# Tuning a minibinder against an Lrp/AsnC family regulator

The starting design is a helical minibinder of 78 residues that rests its first two helices against an Lrp/AsnC family leucine-responsive transcriptional regulator from Motilibacter peucedani. All structures here are computed models, and all binding outcomes are predictions drawn from them, not measurements.

Target sequence: MTCTVPVVPTNPRLTLDRTDGLIVECLQRDARMSIADLARTVSLSSSATAERLRRLLEAGVITGYSAVLSPESLGYQITAFVRVAYPSGTYKPFHDLLDSTPEIVEAHHVTGNECFIVKTLARSMKDLERITGRLATLGSITTHVVYSSPLPRRNLAPAAE

Starting binder sequence: DEYDRKKDEVAELSDEVSARNPEAALTLLRLVNKFLNLYYARAFAKRQGLSTPAQDRRVEEELDALYREIMAVVERGR

Computed backbone of the complex, before any changes:
Amino acid sequence: MTCTVPVVPTNPRLTLDRTDGLIVECLQRDARMSIADLARTVSLSSSATAERLRRLLEAGVITGYSAVLSPESLGYQITAFVRVAYPSGTYKPFHDLLDSTPEIVEAHHVTGNECFIVKTLARSMKDLERITGRLATLGSITTHVVYSSPLPRRNLAPAAE
Amino acid sequence: DEYDRKKDEVAELSDEVSARNPEAALTLLRLVNKFLNLYYARAFAKRQGLSTPAQDRRVEEELDALYREIMAVVERGR
Repeated sequence: MTCTVPVVPTNPRLTLDRTDGLIVECLQRDARMSIADLARTVSLSSSATAERLRRLLEAGVITGYSAVLSPESLGYQITAFVRVAYPSGTYKPFHDLLDSTPEIVEAHHVTGNECFIVKTLARSMKDLERITGRLATLGSITTHVVYSSPLPRRNLAPAAE
Repeated sequence: DEYDRKKDEVAELSDEVSARNPEAALTLLRLVNKFLNLYYARAFAKRQGLSTPAQDRRVEEELDALYREIMAVVERGR
């Protein structure tokens, strides 16, 4: 038996089956859905549904739950993307700025020479100037202010089908 | 320098007028963003020693033109 036993992959990742896909689809639409309602929707017992949910959380497929908010309702009237061309090799000053600037809601190190793109919210043009002025101390910046967002966010589906 | 003051001024005036005048708001958003982008490009070039007096003059002429355009929109939008 030992010489013909199938080899278990040494580092398997959680594979999402169809039921797992339905669970994550439902929870992205309504994260407050009860285990009982979720179980009915995916045609499982409550205990089986809870176990699947536990595994999705443990594997990091579901990274958390949060409210989705309207920036305008919180007083943010401007959204901007700022490209930062960072001329030095140490990025600690950039990371410190991110930690101290809660209006910056996304930051990405992108392809190209030492380039970051940040997404920031601002209450006003004066507020945007303040935020971009801080970024400008780190490097050359170019700011693109958003006129509209035809697709602000979309729920995710598993890539491989 | 004078562009440090104008930077603060145009941002503040844009907010003031845009609050009262939605027609002016989109135009001011565009023009003030152009001014700020050019302002920061100038500030970076000067800090790095990467510009000539002729290049500085050209950039400053463009900043002056944008400032006048912004102030015209502000005045009409009062």

Binder helix 1 meets the target helix that carries Met125, Lys126 and Glu129. Binder helix 2 runs along that same helix and the target strand from Ser140 to Val145. Below, every residue numbered 77 or higher belongs to the target, and the rest to the binder. Each round changes the working design, the best so far, and is judged against it.

## The target helix and its neighboring strand

Round 1 introduces D15K, which is predicted to loosen binding greatly. The binder's Asp15 hydrogen-bonds to the target's Ser124 and the backbone of Met125 and Lys126. A carboxylate suits the exposed amides at the start of a helix, and lysine probably cannot replace this cap. The variant cannot be placed reliably on the target, and Asp15 stays.

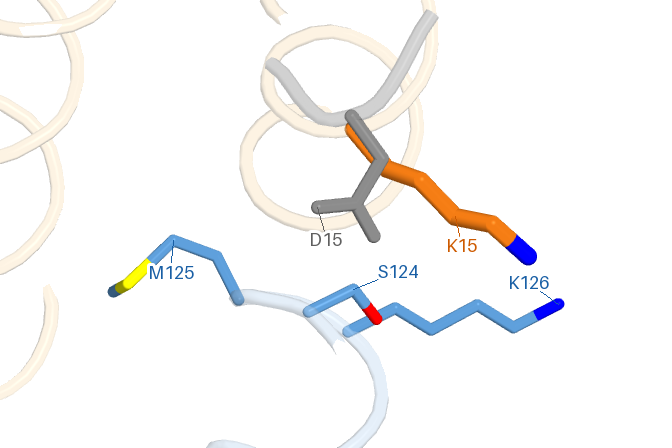
D15K beside target Ser124, Met125 and Lys126, with the old side chain gray, the new one orange and target residues blue. Here and below, any dashes link polar atoms that lie close in one sampled model; the text counts only contacts that most of the models share.

With L29I in place in round 2, predicted binding is about the same. Leu29 lies against the target's Ile78, Met125, Val145 and Tyr147. Isoleucine keeps only Met125 and Val145, and binder Ala11 loses Met125. The reduced hydrophobic contact seems sufficient, but leucine is retained.

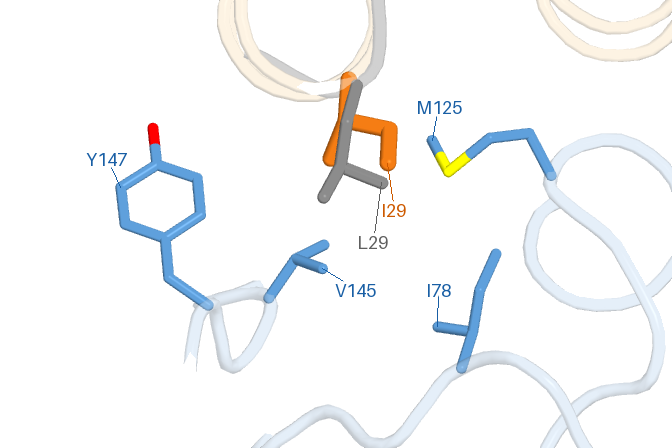
L29I among target Ile78, Met125, Val145 and Tyr147.

If the binder undergoes Y40M, as in round 3, the complex is expected to form far less readily. Tyr40 hydrogen-bonds to target Glu129 and touches Gly133, Ala136 and Ile141. Methionine loses the hydrogen bond and Ala136, suggesting that a flexible chain fills this site less well than a polar ring. The change is dropped.

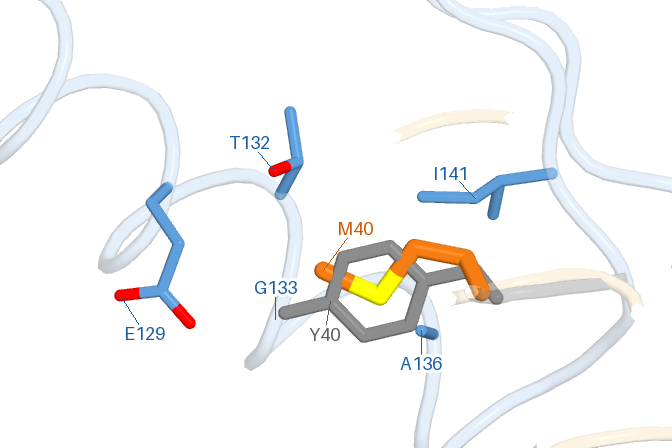
Y40M with target Glu129, Thr132, Gly133, Ala136 and Ile141.

## Around target Tyr147 and Met125

Assuming the binder acquires L26I in round 4, the modeled complex is about as stable as before. Both side chains only graze target Tyr147, so branching probably matters little here. Leu26 stays.

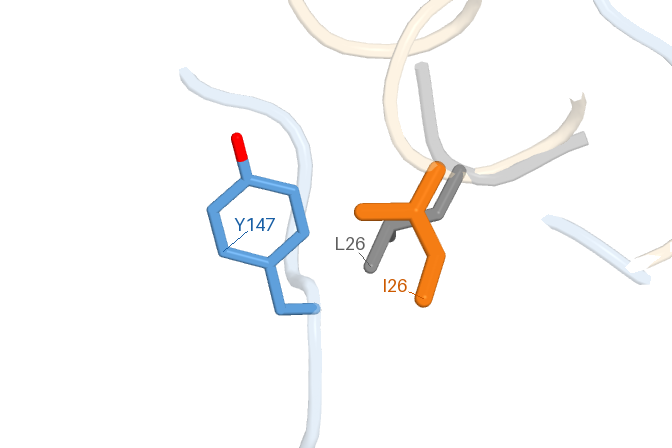
L26I near target Tyr147.

Round 5's S14T+R30A variant is predicted to bind less avidly than the working design. Thr14 presses on target Met125, which serine only brushed, while position 30 remains at the fringe of Tyr147. Crowding by threonine's methyl group is possible, but the two changes are not separated. Neither is kept.

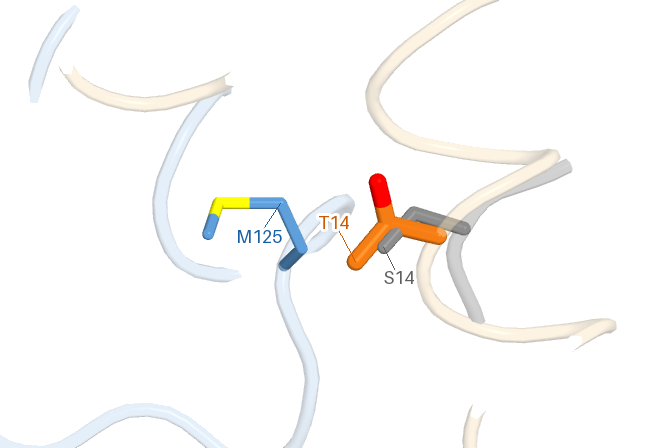
S14T beside target Met125.

Engineered into the working design in round 6, L26F+R30F roughly preserves predicted binding. Phe26 settles against target Tyr147, while Phe30, like arginine, hardly reaches it. Extra contact with this loop residue apparently adds little, and the pair is set aside.

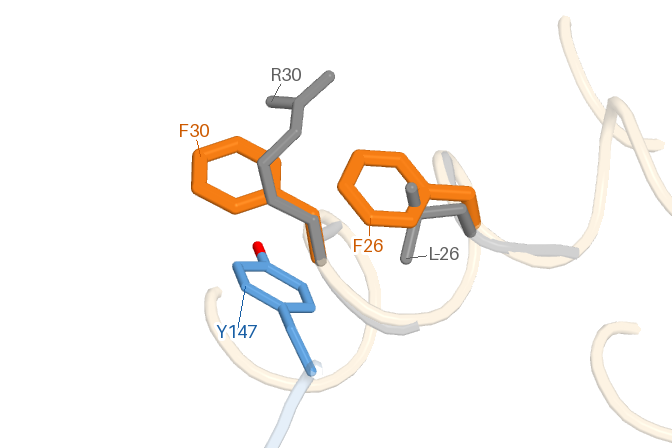
L26F+R30F around target Tyr147.

## Along binder helix 2

With Y40H+F44W in place in round 7, predicted binding is stronger. His40 keeps the hydrogen bond to target Glu129 and the contacts with Ala136 and Ile141, but gives up Gly133. Trp44 retains phenylalanine's contacts with Gly139 and Ser140 and adds Pro87 and Leu138. Binder Asp8 also no longer sits near the like-charged Glu129. The broader indole ring may bury more surface, although neither change can be credited alone. Both enter the working design.

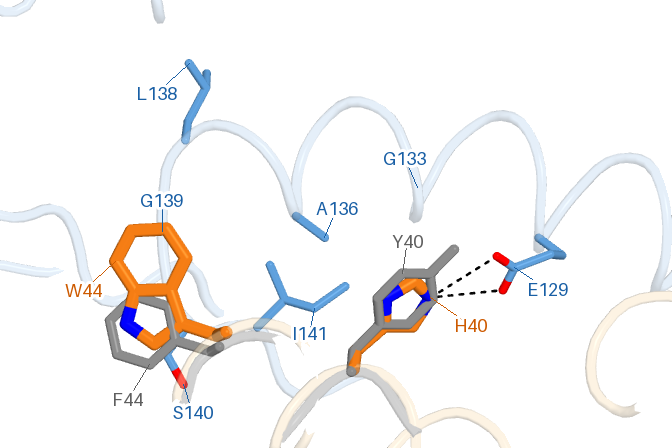
Y40H+F44W with target Glu129, Gly133, Ala136, Leu138, Gly139, Ser140 and Ile141.

If the binder takes on V32A in round 8, the complex is expected to form about as readily. Alanine still touches target Met125, and binder Leu36 now reaches it too, perhaps making up for the lost bulk. Val32 stays.

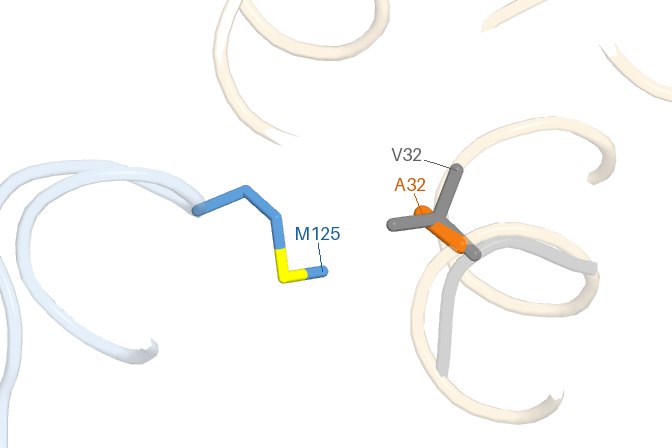
V32A beside target Met125.

Given K46L in round 9, the modeled complex is about as stable as before. Neither side chain makes lasting contact with the target, which probably explains the indifference. Lys46 is retained.

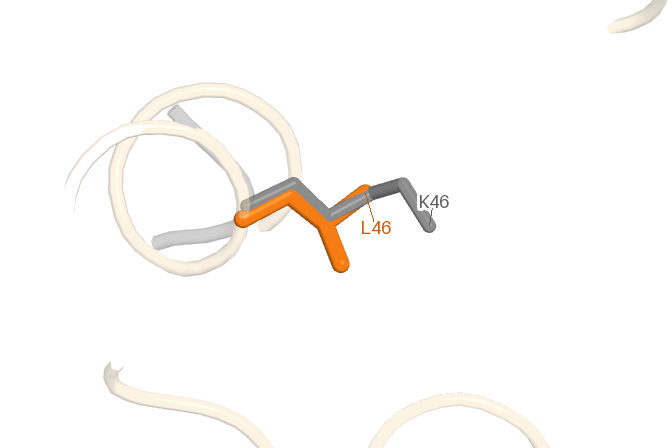
K46L, with no target residue close enough to be drawn.

Round 10's N37T+R47L variant is predicted to bind far less avidly. Asn37 rests on target Thr142 and Thr143 and hydrogen-bonds to the Thr143 backbone, while Arg47 bonds to the Ala136 backbone. Threonine may be too short for the first bond, and a leucine side chain cannot make the second. The variant has no dependable binding position, and either change could be responsible. Both are discarded.

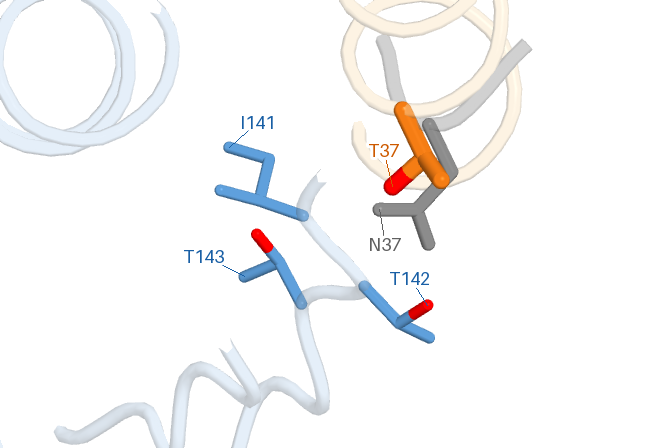
N37T beside target Ile141, Thr142 and Thr143.

## Binder helix 1 and outlying positions

Introduced in round 11, A11L+L13E leaves predicted binding about level. Leu11 adds target Glu129 to alanine's contacts with Met125 and Lys126, while position 13 stays off the interface. A hydrophobic group may gain little from a charged neighbor. The pair is not adopted.

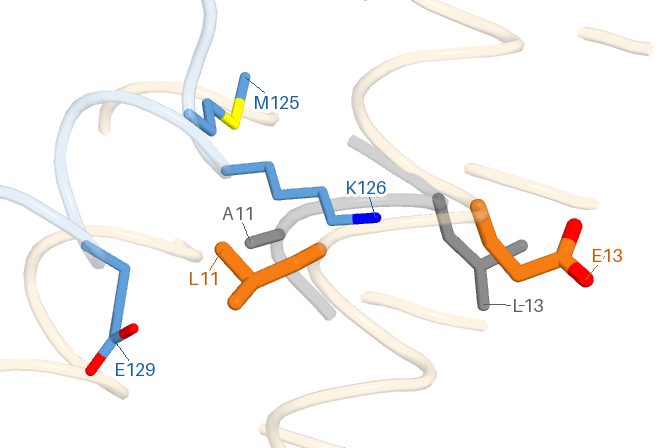
A11L+L13E with target Met125, Lys126 and Glu129.

With E12A+R30H in place in round 12, computed binding is about the same. Position 12 loses its glancing contact with target Lys126, and His30 gains a hydrogen bond to Tyr147. These effects may be small or may cancel, and the working design stands.

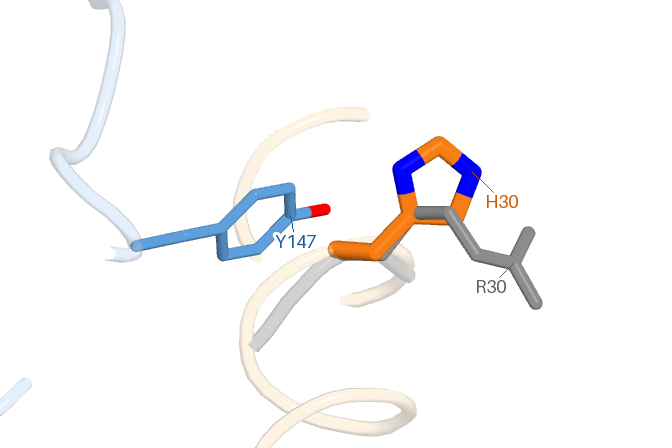
R30H beside target Tyr147.

If the binder undergoes L13E+Q55R in round 13, the complex is expected to form more readily. Neither position 13 nor position 55, on helix 3, holds a steady contact with the target before or after. Elsewhere, binder Ser14 closes on Met125, Leu29 trades Tyr147 for Ile78, His40 loses its bond to Glu129, and Asp8 again approaches that glutamate. These mixed shifts do not explain the gain. Both changes are carried forward.

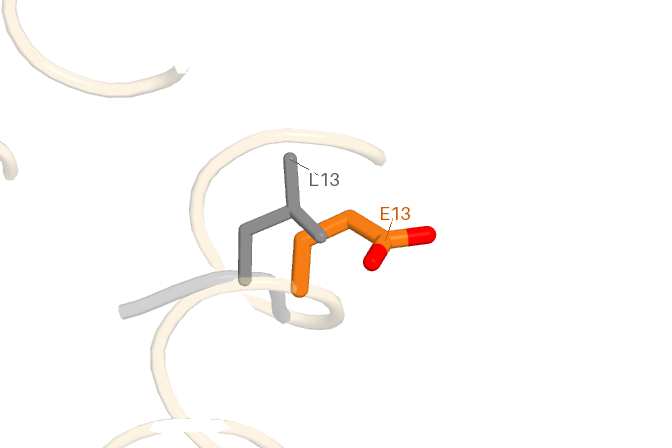
L13E, with no target residue close enough to be drawn.

## The surface around target Met125 and Ile78

Assuming the binder acquires S14A+L36A in round 14, the modeled complex is about as stable as before. Ala14 keeps serine's contact with target Met125. Ala36 largely withdraws from Glu129, while binder His40 regains its hydrogen bond there. Neither the serine hydroxyl nor the leucine's bulk seems essential, but the pair is not kept.

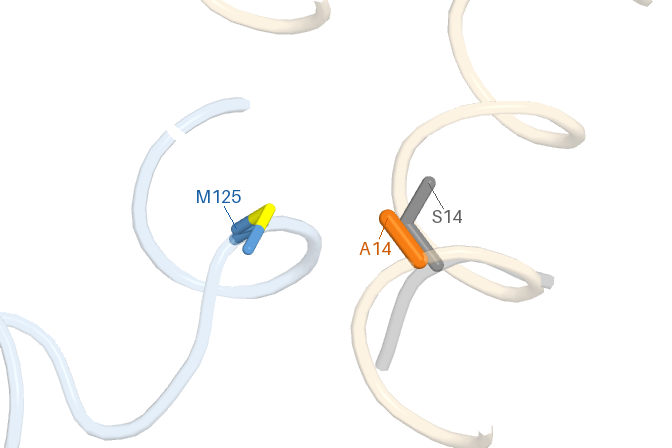
S14A beside target Met125.

Round 15's A25F variant is predicted to bind more avidly than the working design. Alanine scarcely reaches target Met125, whereas phenylalanine lies against Gln77, Ile78 and Met125. The ring probably covers a largely hydrophobic patch that alanine left open, outweighing binder Trp44's lost contact with Leu138. Phe25 joins the working design.

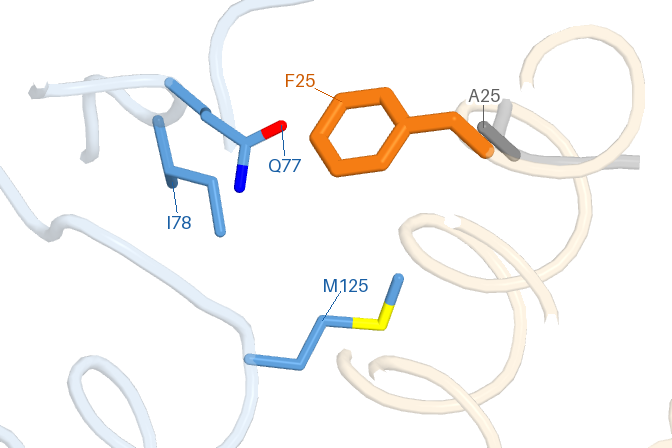
A25F with target Gln77, Ile78 and Met125.

Engineered into that design in round 16, S18G+F25V is predicted to loosen binding. Valine gives up target Gln77 and Ile78 and only skims Met125, while glycine loses serine's faint touch on Met125. Removing the ring plausibly costs packing, and glycine may also destabilize helix 1. Both changes are dropped.

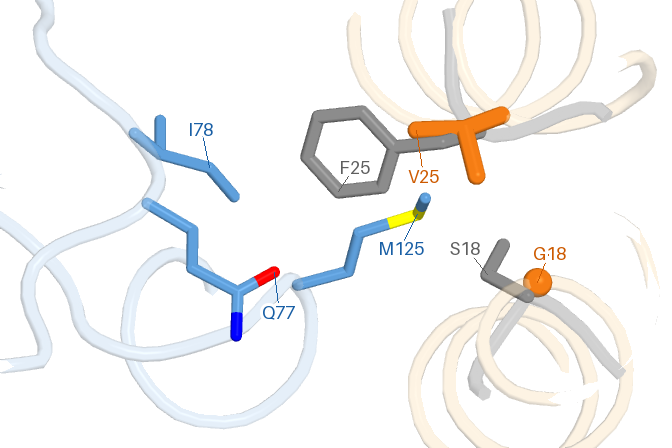
S18G+F25V with target Gln77, Ile78 and Met125.

With S14E in place in round 17, predicted binding is far weaker. Glutamate still contacts target Met125, but binder Phe25 loses Gln77 and Ile78. A larger, charged side chain probably disturbs this hydrophobic cluster, and contacts gained with target Tyr147 and Glu129 do not compensate. Ser14 stays.

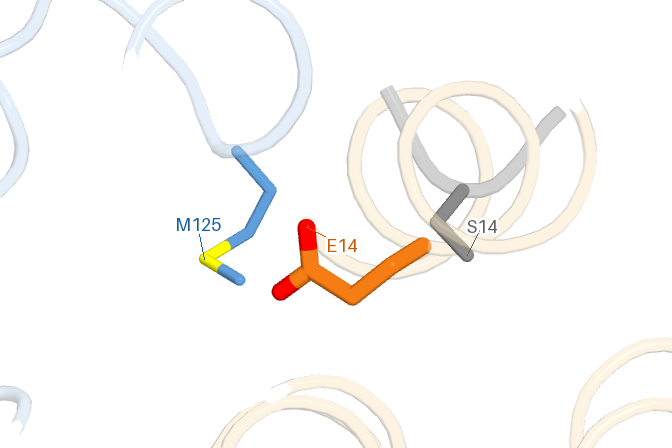
S14E beside target Met125.

## The whole interface

The best design overall comes from round 15 and carries L13E+A25F+Y40H+F44W+Q55R. It is predicted to bind far better than the starting design, and its interface is modeled with confidence.

Final binder sequence: DEYDRKKDEVAEESDEVSARNPEAFLTLLRLVNKFLNLYHARAWAKRQGLSTPARDRRVEEELDALYREIMAVVERGR

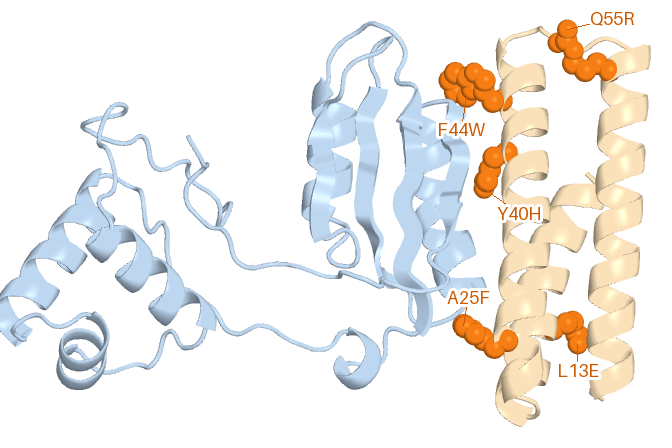
The final complex, with the target pale blue, the binder pale orange and side chains that differ from the start as orange spheres.

The predictions favor a binder that surrounds target Met125 with hydrophobic side chains: an aromatic ring at position 25 that also reaches Gln77 and Ile78, supported by aliphatic residues at 28, 29 and 32. Farther along helix 2, they favor a polar ring at 40 against Ala136 and Ile141, paired with a large aromatic at 44 near Pro87, Gly139 and Ser140. They also favor keeping the hydrogen bonds to the target backbone, from Asp15 and from Asn37 and Arg47, the last two tested only together. Glu13 and Arg55 help as a pair, for reasons the contacts leave open.

The changes to avoid are a charge reversal at 15, methionine at 40, the joint loss of Asn37 and Arg47, and a large charged residue at 14, where serine or alanine fits. Added contact with target Tyr147 from position 26 or 30 brings no clear predicted gain.